The target is the C1q domain of mouse complement C1q subcomponent subunit B.

Target sequence: GATQKVAFSALRTINSPLRPNQVIRFEKVITNANENYEPRNGKFTCKVPGLYYFTYHASSRGNLCVNLVRGRDRDSMQKVVTFCDYAQNTFQVTTGGVVLKLEQEEVVHLQATDKNSLLGIEGANSIFTGFLLFPDMDA

Starting minibinder sequence: GEINIIYDYDDDFTEEDMELLLNFIRDNLEFARDRYERYGGDPQAILYVNINGELLVFEYDKRDPDDIDRILEAVRRYLRSR

Folding the sequences together gives this model.
């Protein structure tokens, strides 16, 4: 049968510092098939239960730690994984990724920490990407 | 080139806001200098810092080792004078 196409990639081009615990917003959509990603708030909401891949690439010139979080509402978000890069005086591209089994209506987003040196300027693109690998067949 | 920074805050501008903004400005200026030192190009840039709609503008010379600190001090003085 037909396979639902769930995939997004979005850039962050707003050059503004992030505060600890802030949702990292990637506002410039490249792809948003099935429109499960909301660029106005930076959050992906699962509609098709299944296995998903999420990855990010972030341009940094300093210490950067990014949490990938999941949950059903704001008060129940859980940190799944934290990716850190500790650098000074060096431009770097940091990356992280994870495969998650998501239930319907679960939300996934990236979250800033107190190590928040993330650049949003032309030529130093930061991007958040996610897509469905395998839907749950029993759903 | 141009370097554009946006910083918006809700209530009073705190020392935490100051530290966050100054560190971010430093990161942007050092990034531009590192690219100039590595790849060449225009040694001059213009820094725009938009703070709650108020625009600060600085000429930045990537070759001047003191220019980053000069700009950071100027921003600090402006924000403390408010």
């Amino acid at each position: 049968g037909a396979t639902q196409k769930v995939a997004f990639s979005a850039l962050r081009t707003i050059n503004s510092p992030l505060r600890p615990n802030q949702v990292i917003r990637f506002e410039k959509v490249i792809t948003n098939a099935n429109e499960n990603y909301e660029p106005r708030n930076g959050k992906f909401t699962c509609k098709v239960p299944g296995l998903y891949y999420f990855t990010y690439h972030a341009s940094s010139r300093g210490n950067l730690c990014v949490n990938l979080v999941r949950g059903r509402d704001r008060d129940s978000m859980q940190k799944v994984v934290t990716f850190c890069d500790y650098a000074q005086n060096t431009f770097q591209v940091t990356t992280g990724g994870v495969v998650l089994k998501l239930e319907q209506e679960e939300v996934v987003h990236l979250q800033a920490t107190d190590k928040n040196s993330l650049l949003g300027i032309e030529g130093a693109n930061s991007i958040f990407t996610g897509f469905l690998l395998f839907p749950d067949m029993d759903a | 080139g141009e370097i554009n920074i946006i910083y918006d805050y809700d209530d009073d501008f705190t020392e935490e806001d100051m530290e966050l903004l100054l560190n971010f400005i430093r990161d942007n200026l050092e990034f531009a200098r590192d690219r100039y030192e590595r790849y060449g190009g225009d040694p001059q840039a213009i820094l725009y810092v938009n703070i709650n709609g108020e625009l600060l503008v600085f000429e930045y010379d990537k070759r001047d080792p003191d220019d980053i600190d000069r700009i950071l001090e100027a921003v600090r003085r402006y924000l403390r004078s408010r």

Every structure and binding outcome described here came from prediction, and nothing was measured.

## Candidate 1: N4R, I6D, F31Y

With N4R, I6D and F31Y, predicted binding stayed about level with the starting design, which remained the current lead. Binder positions 4 and 6 hydrogen-bonded to target Asn15 through their backbones, which probably explains why new side chains were tolerated. Tyr31 kept the original ring's packing against target Phe91, Leu119 and Ile121, trading the Ala124 contact for a hydrogen bond to the Gly123 backbone.

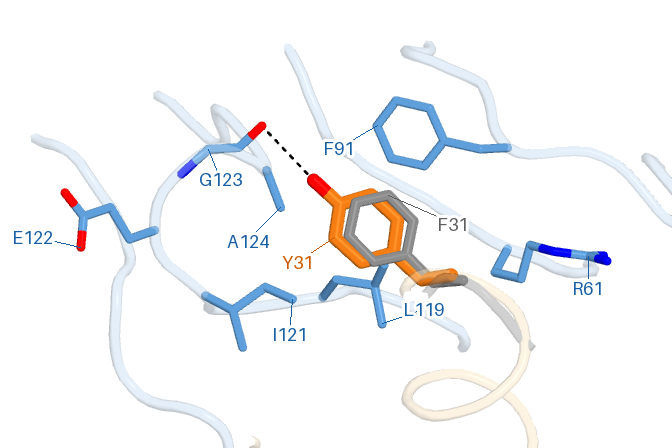
F31Y near target Phe91, Leu119, Ile121 and Gly123, with the old side chain gray, the new one orange and target residues blue. Each close-up shows one of several predicted models, with close polar atoms joined by dashes; the text follows the consensus of the predictions, so the two can differ.

## Candidate 2: D27Q, E30Y, D34H

D27Q, E30Y and D34H together made the modelled interface deteriorate. Binder Glu30 and Asp34 had formed salt bridges with target Arg61, whereas Tyr30 merely lay against it and His34 rested on target Phe91. Position 27 switched its hydrogen bond from target Ser117 to Arg61. Removing three acids around an arginine was the likely cost.

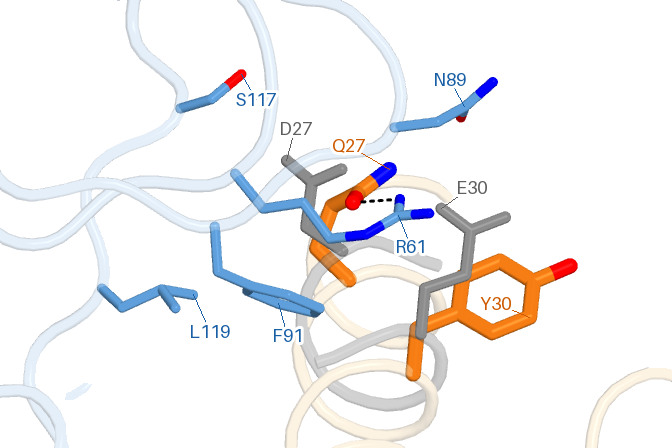
D27Q and E30Y with target Arg61, Phe91 and Ser117.

## Candidate 3: N4Q, I5N, Y7N

The candidate carrying N4Q, I5N and Y7N was predicted to bind far more weakly. Binder Tyr7 had rested on target Pro17 and hydrogen-bonded to Arg19, while Ile5 only grazed target Asn15. The edited binder could not be placed reliably, so its contacts were unknown. Losing two large side chains may have unsettled the first strand.

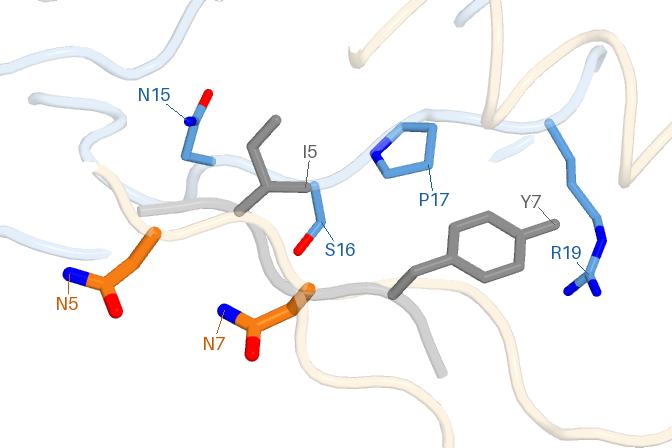
Y7N and I5N beside target Asn15, Pro17 and Arg19.

## Candidate 4: I6E, Y7F, A32P

I6E, Y7F and A32P left predicted binding essentially unchanged. Binder Glu6 preserved the backbone bonds, and Phe7 still covered target Pro17 but lacked the hydroxyl to bond with Arg19. Position 32 stayed off the interface. Elsewhere, binder Asp34 exchanged its salt bridge to target Arg61 for a hydrogen bond to Thr90, and binder Leu20 reached target Arg19, so gains may have offset losses.

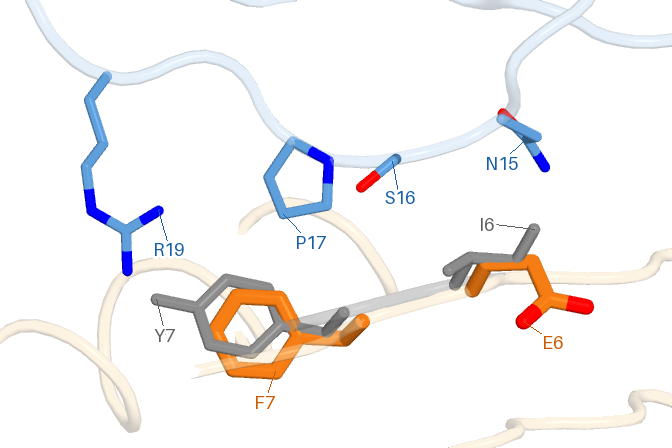
I6E and Y7F alongside target Asn15, Ser16, Pro17 and Arg19.

## Candidate 5: N28S

N28S alone weakened predicted binding. Both asparagine and serine at this helix position hydrogen-bonded to target Asn15, and binder Phe31 added a contact with target Gly123, so the contacts did not explain the decline. The longer amide may simply have suited the distance better.

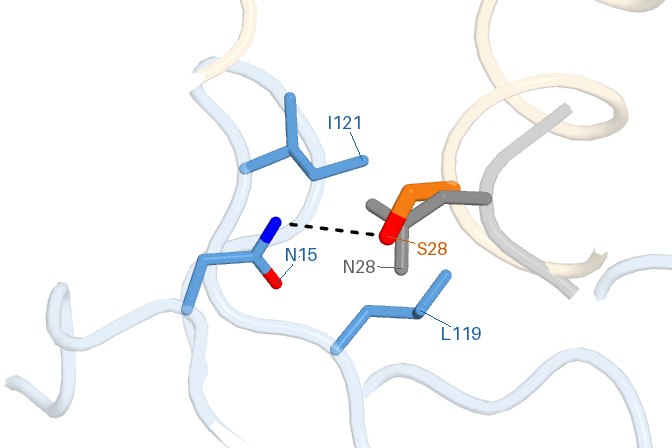
N28S with target Asn15, Leu119 and Ile121.

## Candidate 6: E30V

After E30V, the modelled interface was about as good as before. Valine packed against target Arg61 and Phe91, but the salt bridges from binder positions 30 and 34 to Arg61 disappeared. Binder Asp27 formed one instead. Set beside candidate 2, this suggested that the arginine needed an acidic partner but could take it from more than one position.

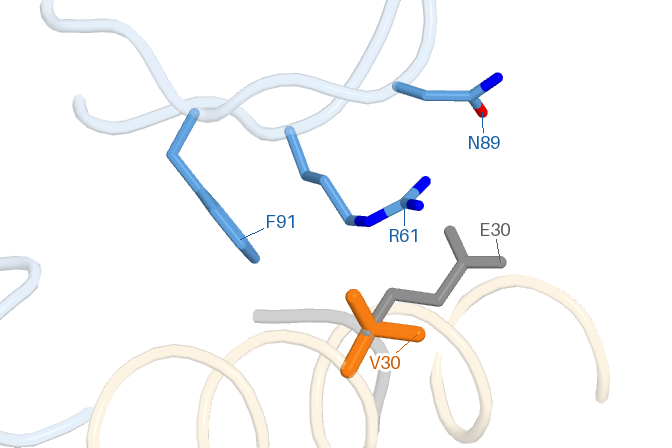
E30V near target Arg61, Asn89 and Phe91.

## Candidate 7: I6Y, Y7E, R35H

Combining I6Y, Y7E and R35H gave a binder predicted to bind more weakly. Its Glu7 kept contact with target Pro17 and formed a salt bridge with Arg19. However, Tyr6 lost the backbone bond to target Ser16, His35 lost a marginal contact with target Gly123, and binder Leu21 replaced Leu20 on Pro17. The new charge pair may have been poor compensation for an aromatic ring, though the edits could not be separated.

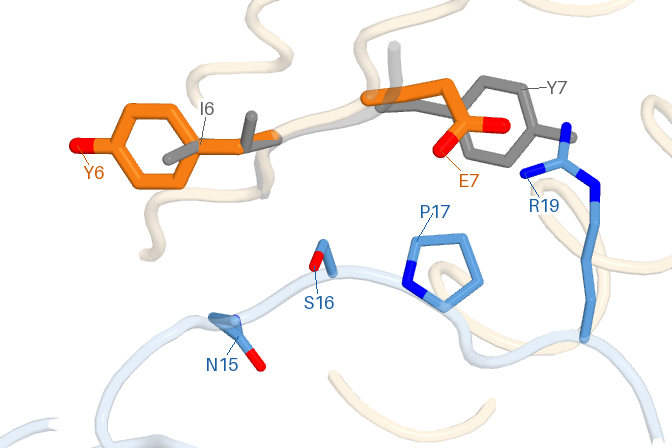
Y7E and I6Y beside target Asn15, Ser16, Pro17 and Arg19.

## Candidate 8: I6S

With I6S, the modelled interface improved slightly, and this candidate became the current lead. Serine retained the backbone pairing with target Asn15 but not the bond to Ser16, while binder Arg35 gained a hydrogen bond to the backbone of target Glu122. A small polar residue plausibly suited this polar stretch, although the local contacts offered no clear reason for the gain.

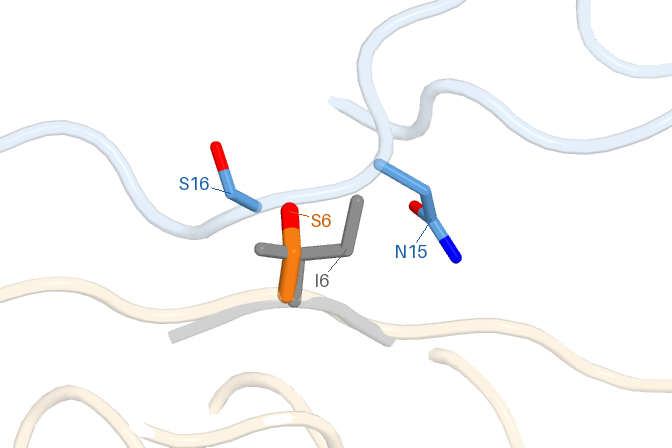
I6S next to target Asn15 and Ser16.

## Candidate 9: F24S, F31L, R35H

F24S, F31L and R35H caused a large fall in predicted binding. In the current lead, Phe24 covered target Asn15, Ser16 and Pro17, Phe31 sat on the hydrophobic patch around target Phe91, Leu119 and Ile121, and Arg35 bonded to target Glu122. No trustworthy arrangement of the edited complex emerged. The two rings probably anchored the helix, though neither was changed alone.

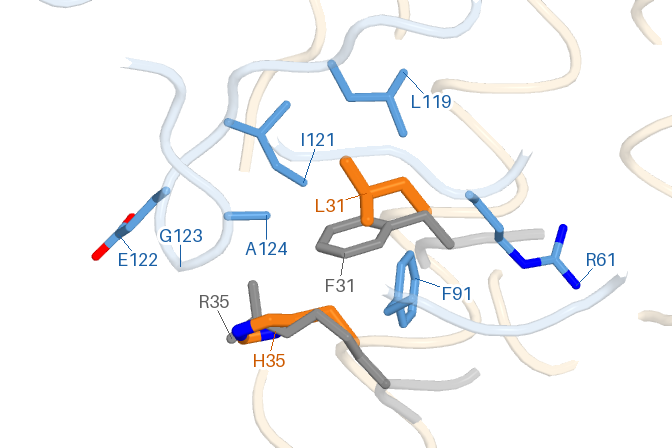
F31L and R35H with target Phe91, Leu119, Ile121 and Glu122.

## Candidate 10: E37L, N52M, E59P

The binder with E37L, N52M and E59P was predicted to bind slightly more tightly, and all three edits were carried forward. None of these positions held a stable target contact before or after, so any effect was presumably indirect. Binder Tyr9 now bonded to the backbone of target Pro17 and lay against Gln22, while several contacts lapsed, including binder Leu20 with Pro17 and binder Arg35 with target Glu122.

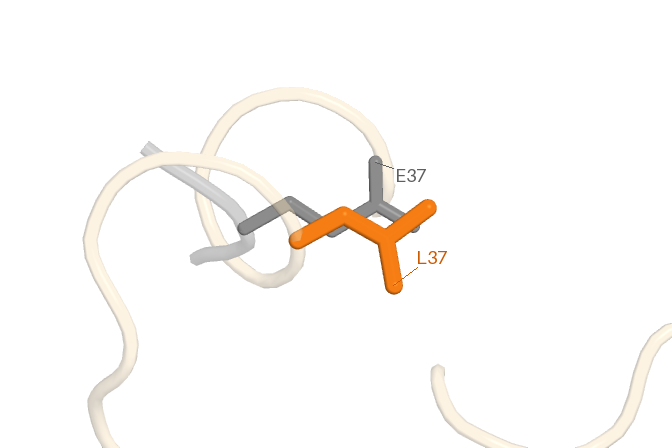
E37L, with no target residue near enough to be shown.

## Candidate 11: Q44E

Q44E made no appreciable difference to predicted binding and was not kept. Neither the amide nor the acid engaged the target from this site on the binder's second strand. Binder Tyr9 lost its contacts with target Pro17 and Gln22, suggesting that they counted for little at this stage.

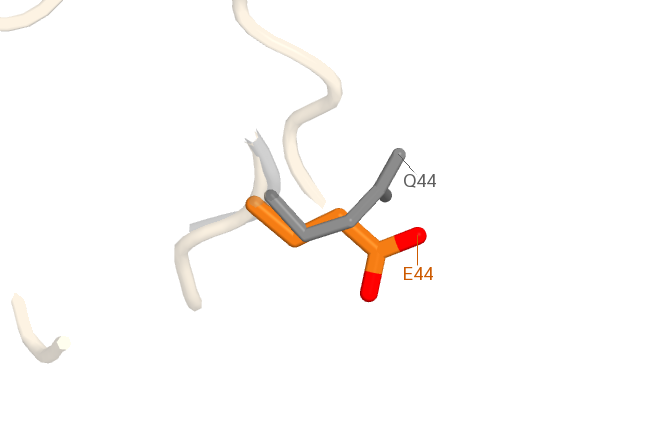
Q44E, with no target residue within drawing range.

## Candidate 12: Y7F

On its own, Y7F left the modelled interface on a par with the current lead. The ring still lay on target Pro17, but its hydrogen bond to Arg19 went with the hydroxyl. The backbone of binder Asp8 bonded to that arginine instead, Leu20 returned to Pro17, and Tyr9 disengaged. The hydroxyl therefore appeared dispensable in this background.

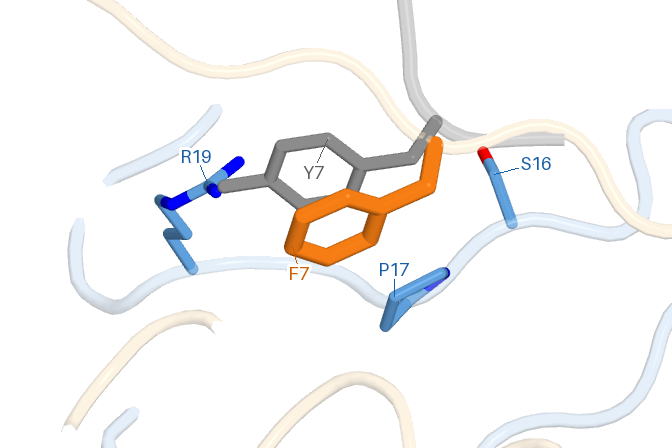
Y7F beside target Ser16, Pro17 and Arg19.

## Candidate 13: D27W

When D27W was introduced, the modelled interface deteriorated. Aspartate had hydrogen-bonded to target Ser117; tryptophan spread across target Arg61, Ser117, Leu118 and Leu119 and hydrogen-bonded to Arg61. Meanwhile binder Glu30 stopped packing against that arginine, and the Tyr9 contacts were lost. The broader footprint apparently did not make up for replacing a small acid with a bulky ring.

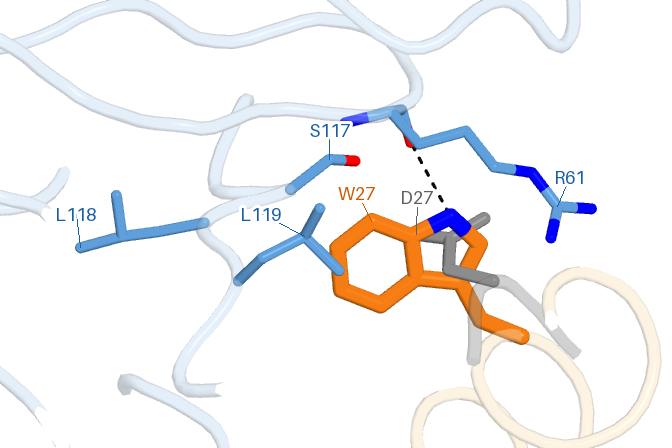
D27W among target Arg61, Ser117, Leu118 and Leu119.

## Candidate 14: D12E, F13I, R38L

D12E, F13I and R38L produced a binder predicted to bind more tightly, and it became the current lead. Its Asp12 had only brushed target Arg19, and none of the new residues made a lasting target contact. Binder Tyr9, however, gained a hydrogen bond to the Arg19 backbone, and Leu20 settled against target Pro17 and Leu18. The edits at 12 and 13 may have reshaped the binder loop between these residues, but a contribution from R38L could not be excluded.

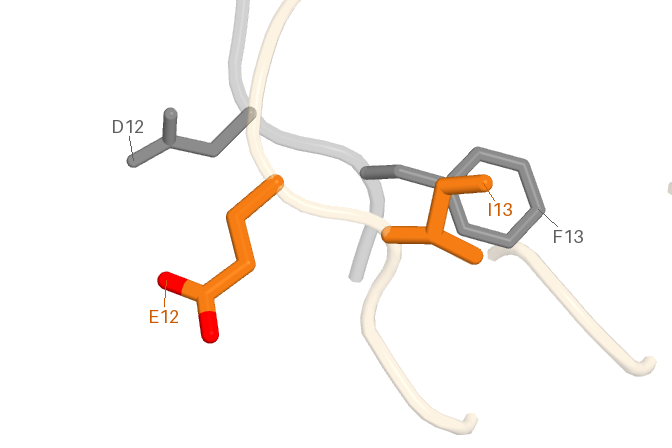
D12E and F13I, with no target residue close enough to appear.

## Candidate 15: S6E, Y7F, L79F

With S6E, Y7F and L79F, predicted binding weakened. In the current lead, the Ser6 side chain hydrogen-bonded to target Ser16; glutamate kept only the backbone bonds. Phe7 lost the hydroxyl's bond to target Arg19, and position 79 remained outside the interface. Binder Asp8 gained a backbone bond to Arg19, but Tyr9 let go of target Pro17 and Arg19, a loss that perhaps mattered more now that its hold was more extensive.

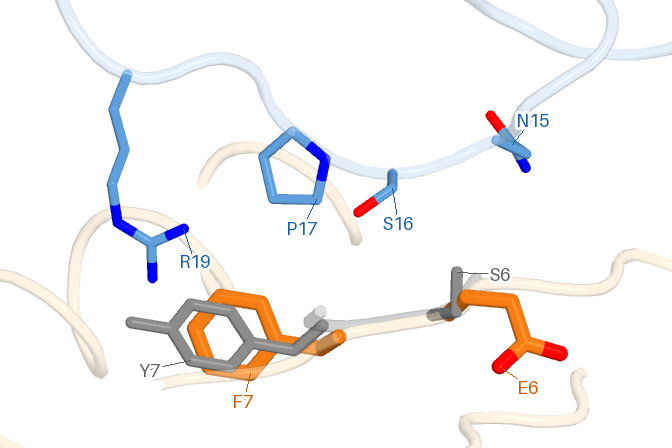
S6E and Y7F with target Asn15, Ser16, Pro17 and Arg19.

## Candidate 16: S6D

S6D was predicted to bind about as well as the current lead and was not adopted. Aspartate preserved the backbone bonds to target Asn15 and Ser16 but lost serine's side-chain bond. Binder Asp8 picked up packing and a backbone bond with Ser16, which may have compensated.

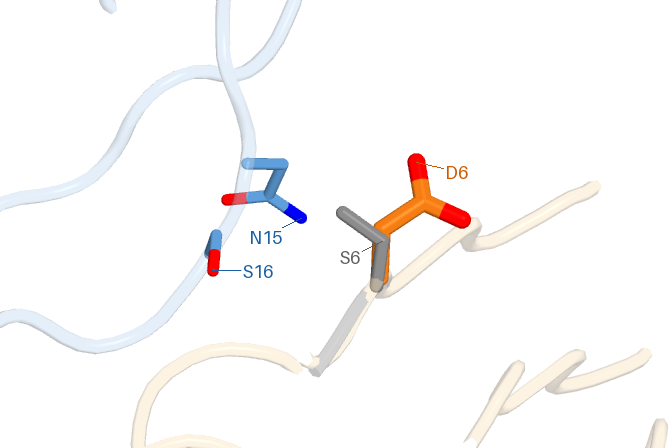
S6D next to target Asn15 and Ser16.

## Candidate 17: S6E, Q44D, D67E

Under S6E, Q44D and D67E, the modelled interface deteriorated sharply. Binder position 6 again lost its side-chain bond to target Ser16, and Tyr9 again released target Pro17 and Arg19, although Tyr7 and Asp8 gained contacts with that arginine. Binder positions 44 and 67 had no stable target contacts either way. The resemblance to candidate 15 pointed toward S6E, but glutamate had been tolerated in candidate 4, so any penalty probably depended on context. The contacts did not account for the size of the drop.

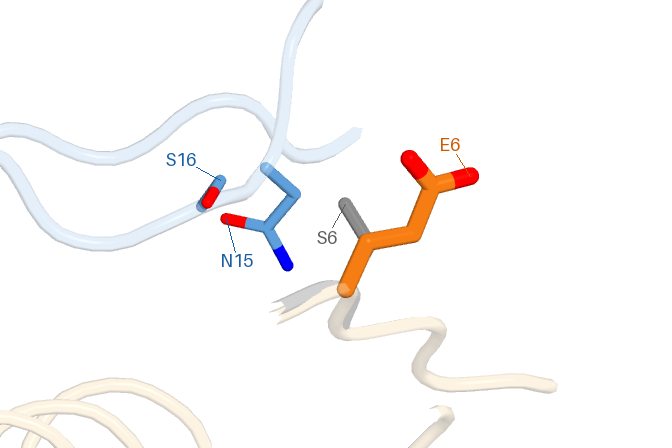
S6E beside target Asn15 and Ser16.

## The final design

Candidate 14 was the best overall and was predicted to bind far more tightly than the starting design, with a confidently modelled interface. It carried I6S, D12E, F13I, E37L, R38L, N52M and E59P.

Final sequence: GEINISYDYDDEITEEDMELLLNFIRDNLEFARDRYLLYGGDPQAILYVNIMGELLVFPYDKRDPDDIDRILEAVRRYLRSR

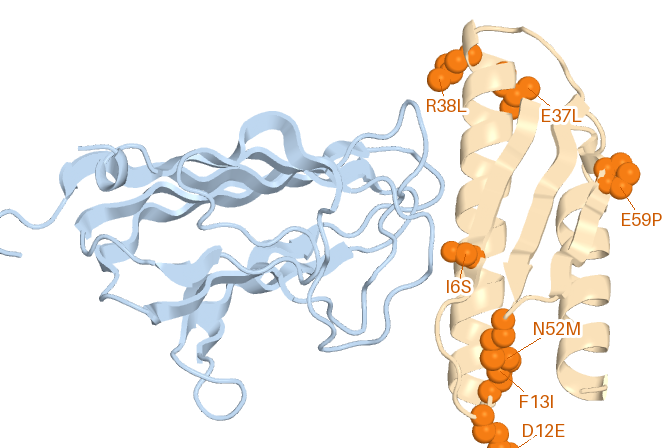
The whole final complex, with the target pale blue, the binder pale orange and side chains that differ from the start as orange spheres.

## What this target wants

Along the target loop from Asn15 to Gln22, the predictions favored backbone hydrogen bonds from binder positions 4 and 6, with a small polar side chain, serine or aspartate, at 6. They favored an aromatic ring at 7 over target Pro17, and asparagine over serine at 28, facing target Asn15. In the final model, binder Leu20, Leu21 and Phe24 also gathered around Pro17, Tyr9 bonded to the loop's backbone and Gln22, and binder Asp11 and Asp17 paired with target Arg19.

Further along the binder helix, the predictions favored phenylalanine or tyrosine at 31 against target Phe91, Leu119 and Ile121, and acidic side chains among positions 27, 30 and 34 for target Arg61, though valine was tolerated at 30.

They disfavored removing all three of those acids, placing tryptophan at 27, and the combinations that stripped the rings from 7 or from 24 and 31. Glutamate at 6 was suspect in the final background. Six of the seven retained edits made no stable target contact, so positions outside the interface also deserve attention, probably because they influence how the contacting residues sit.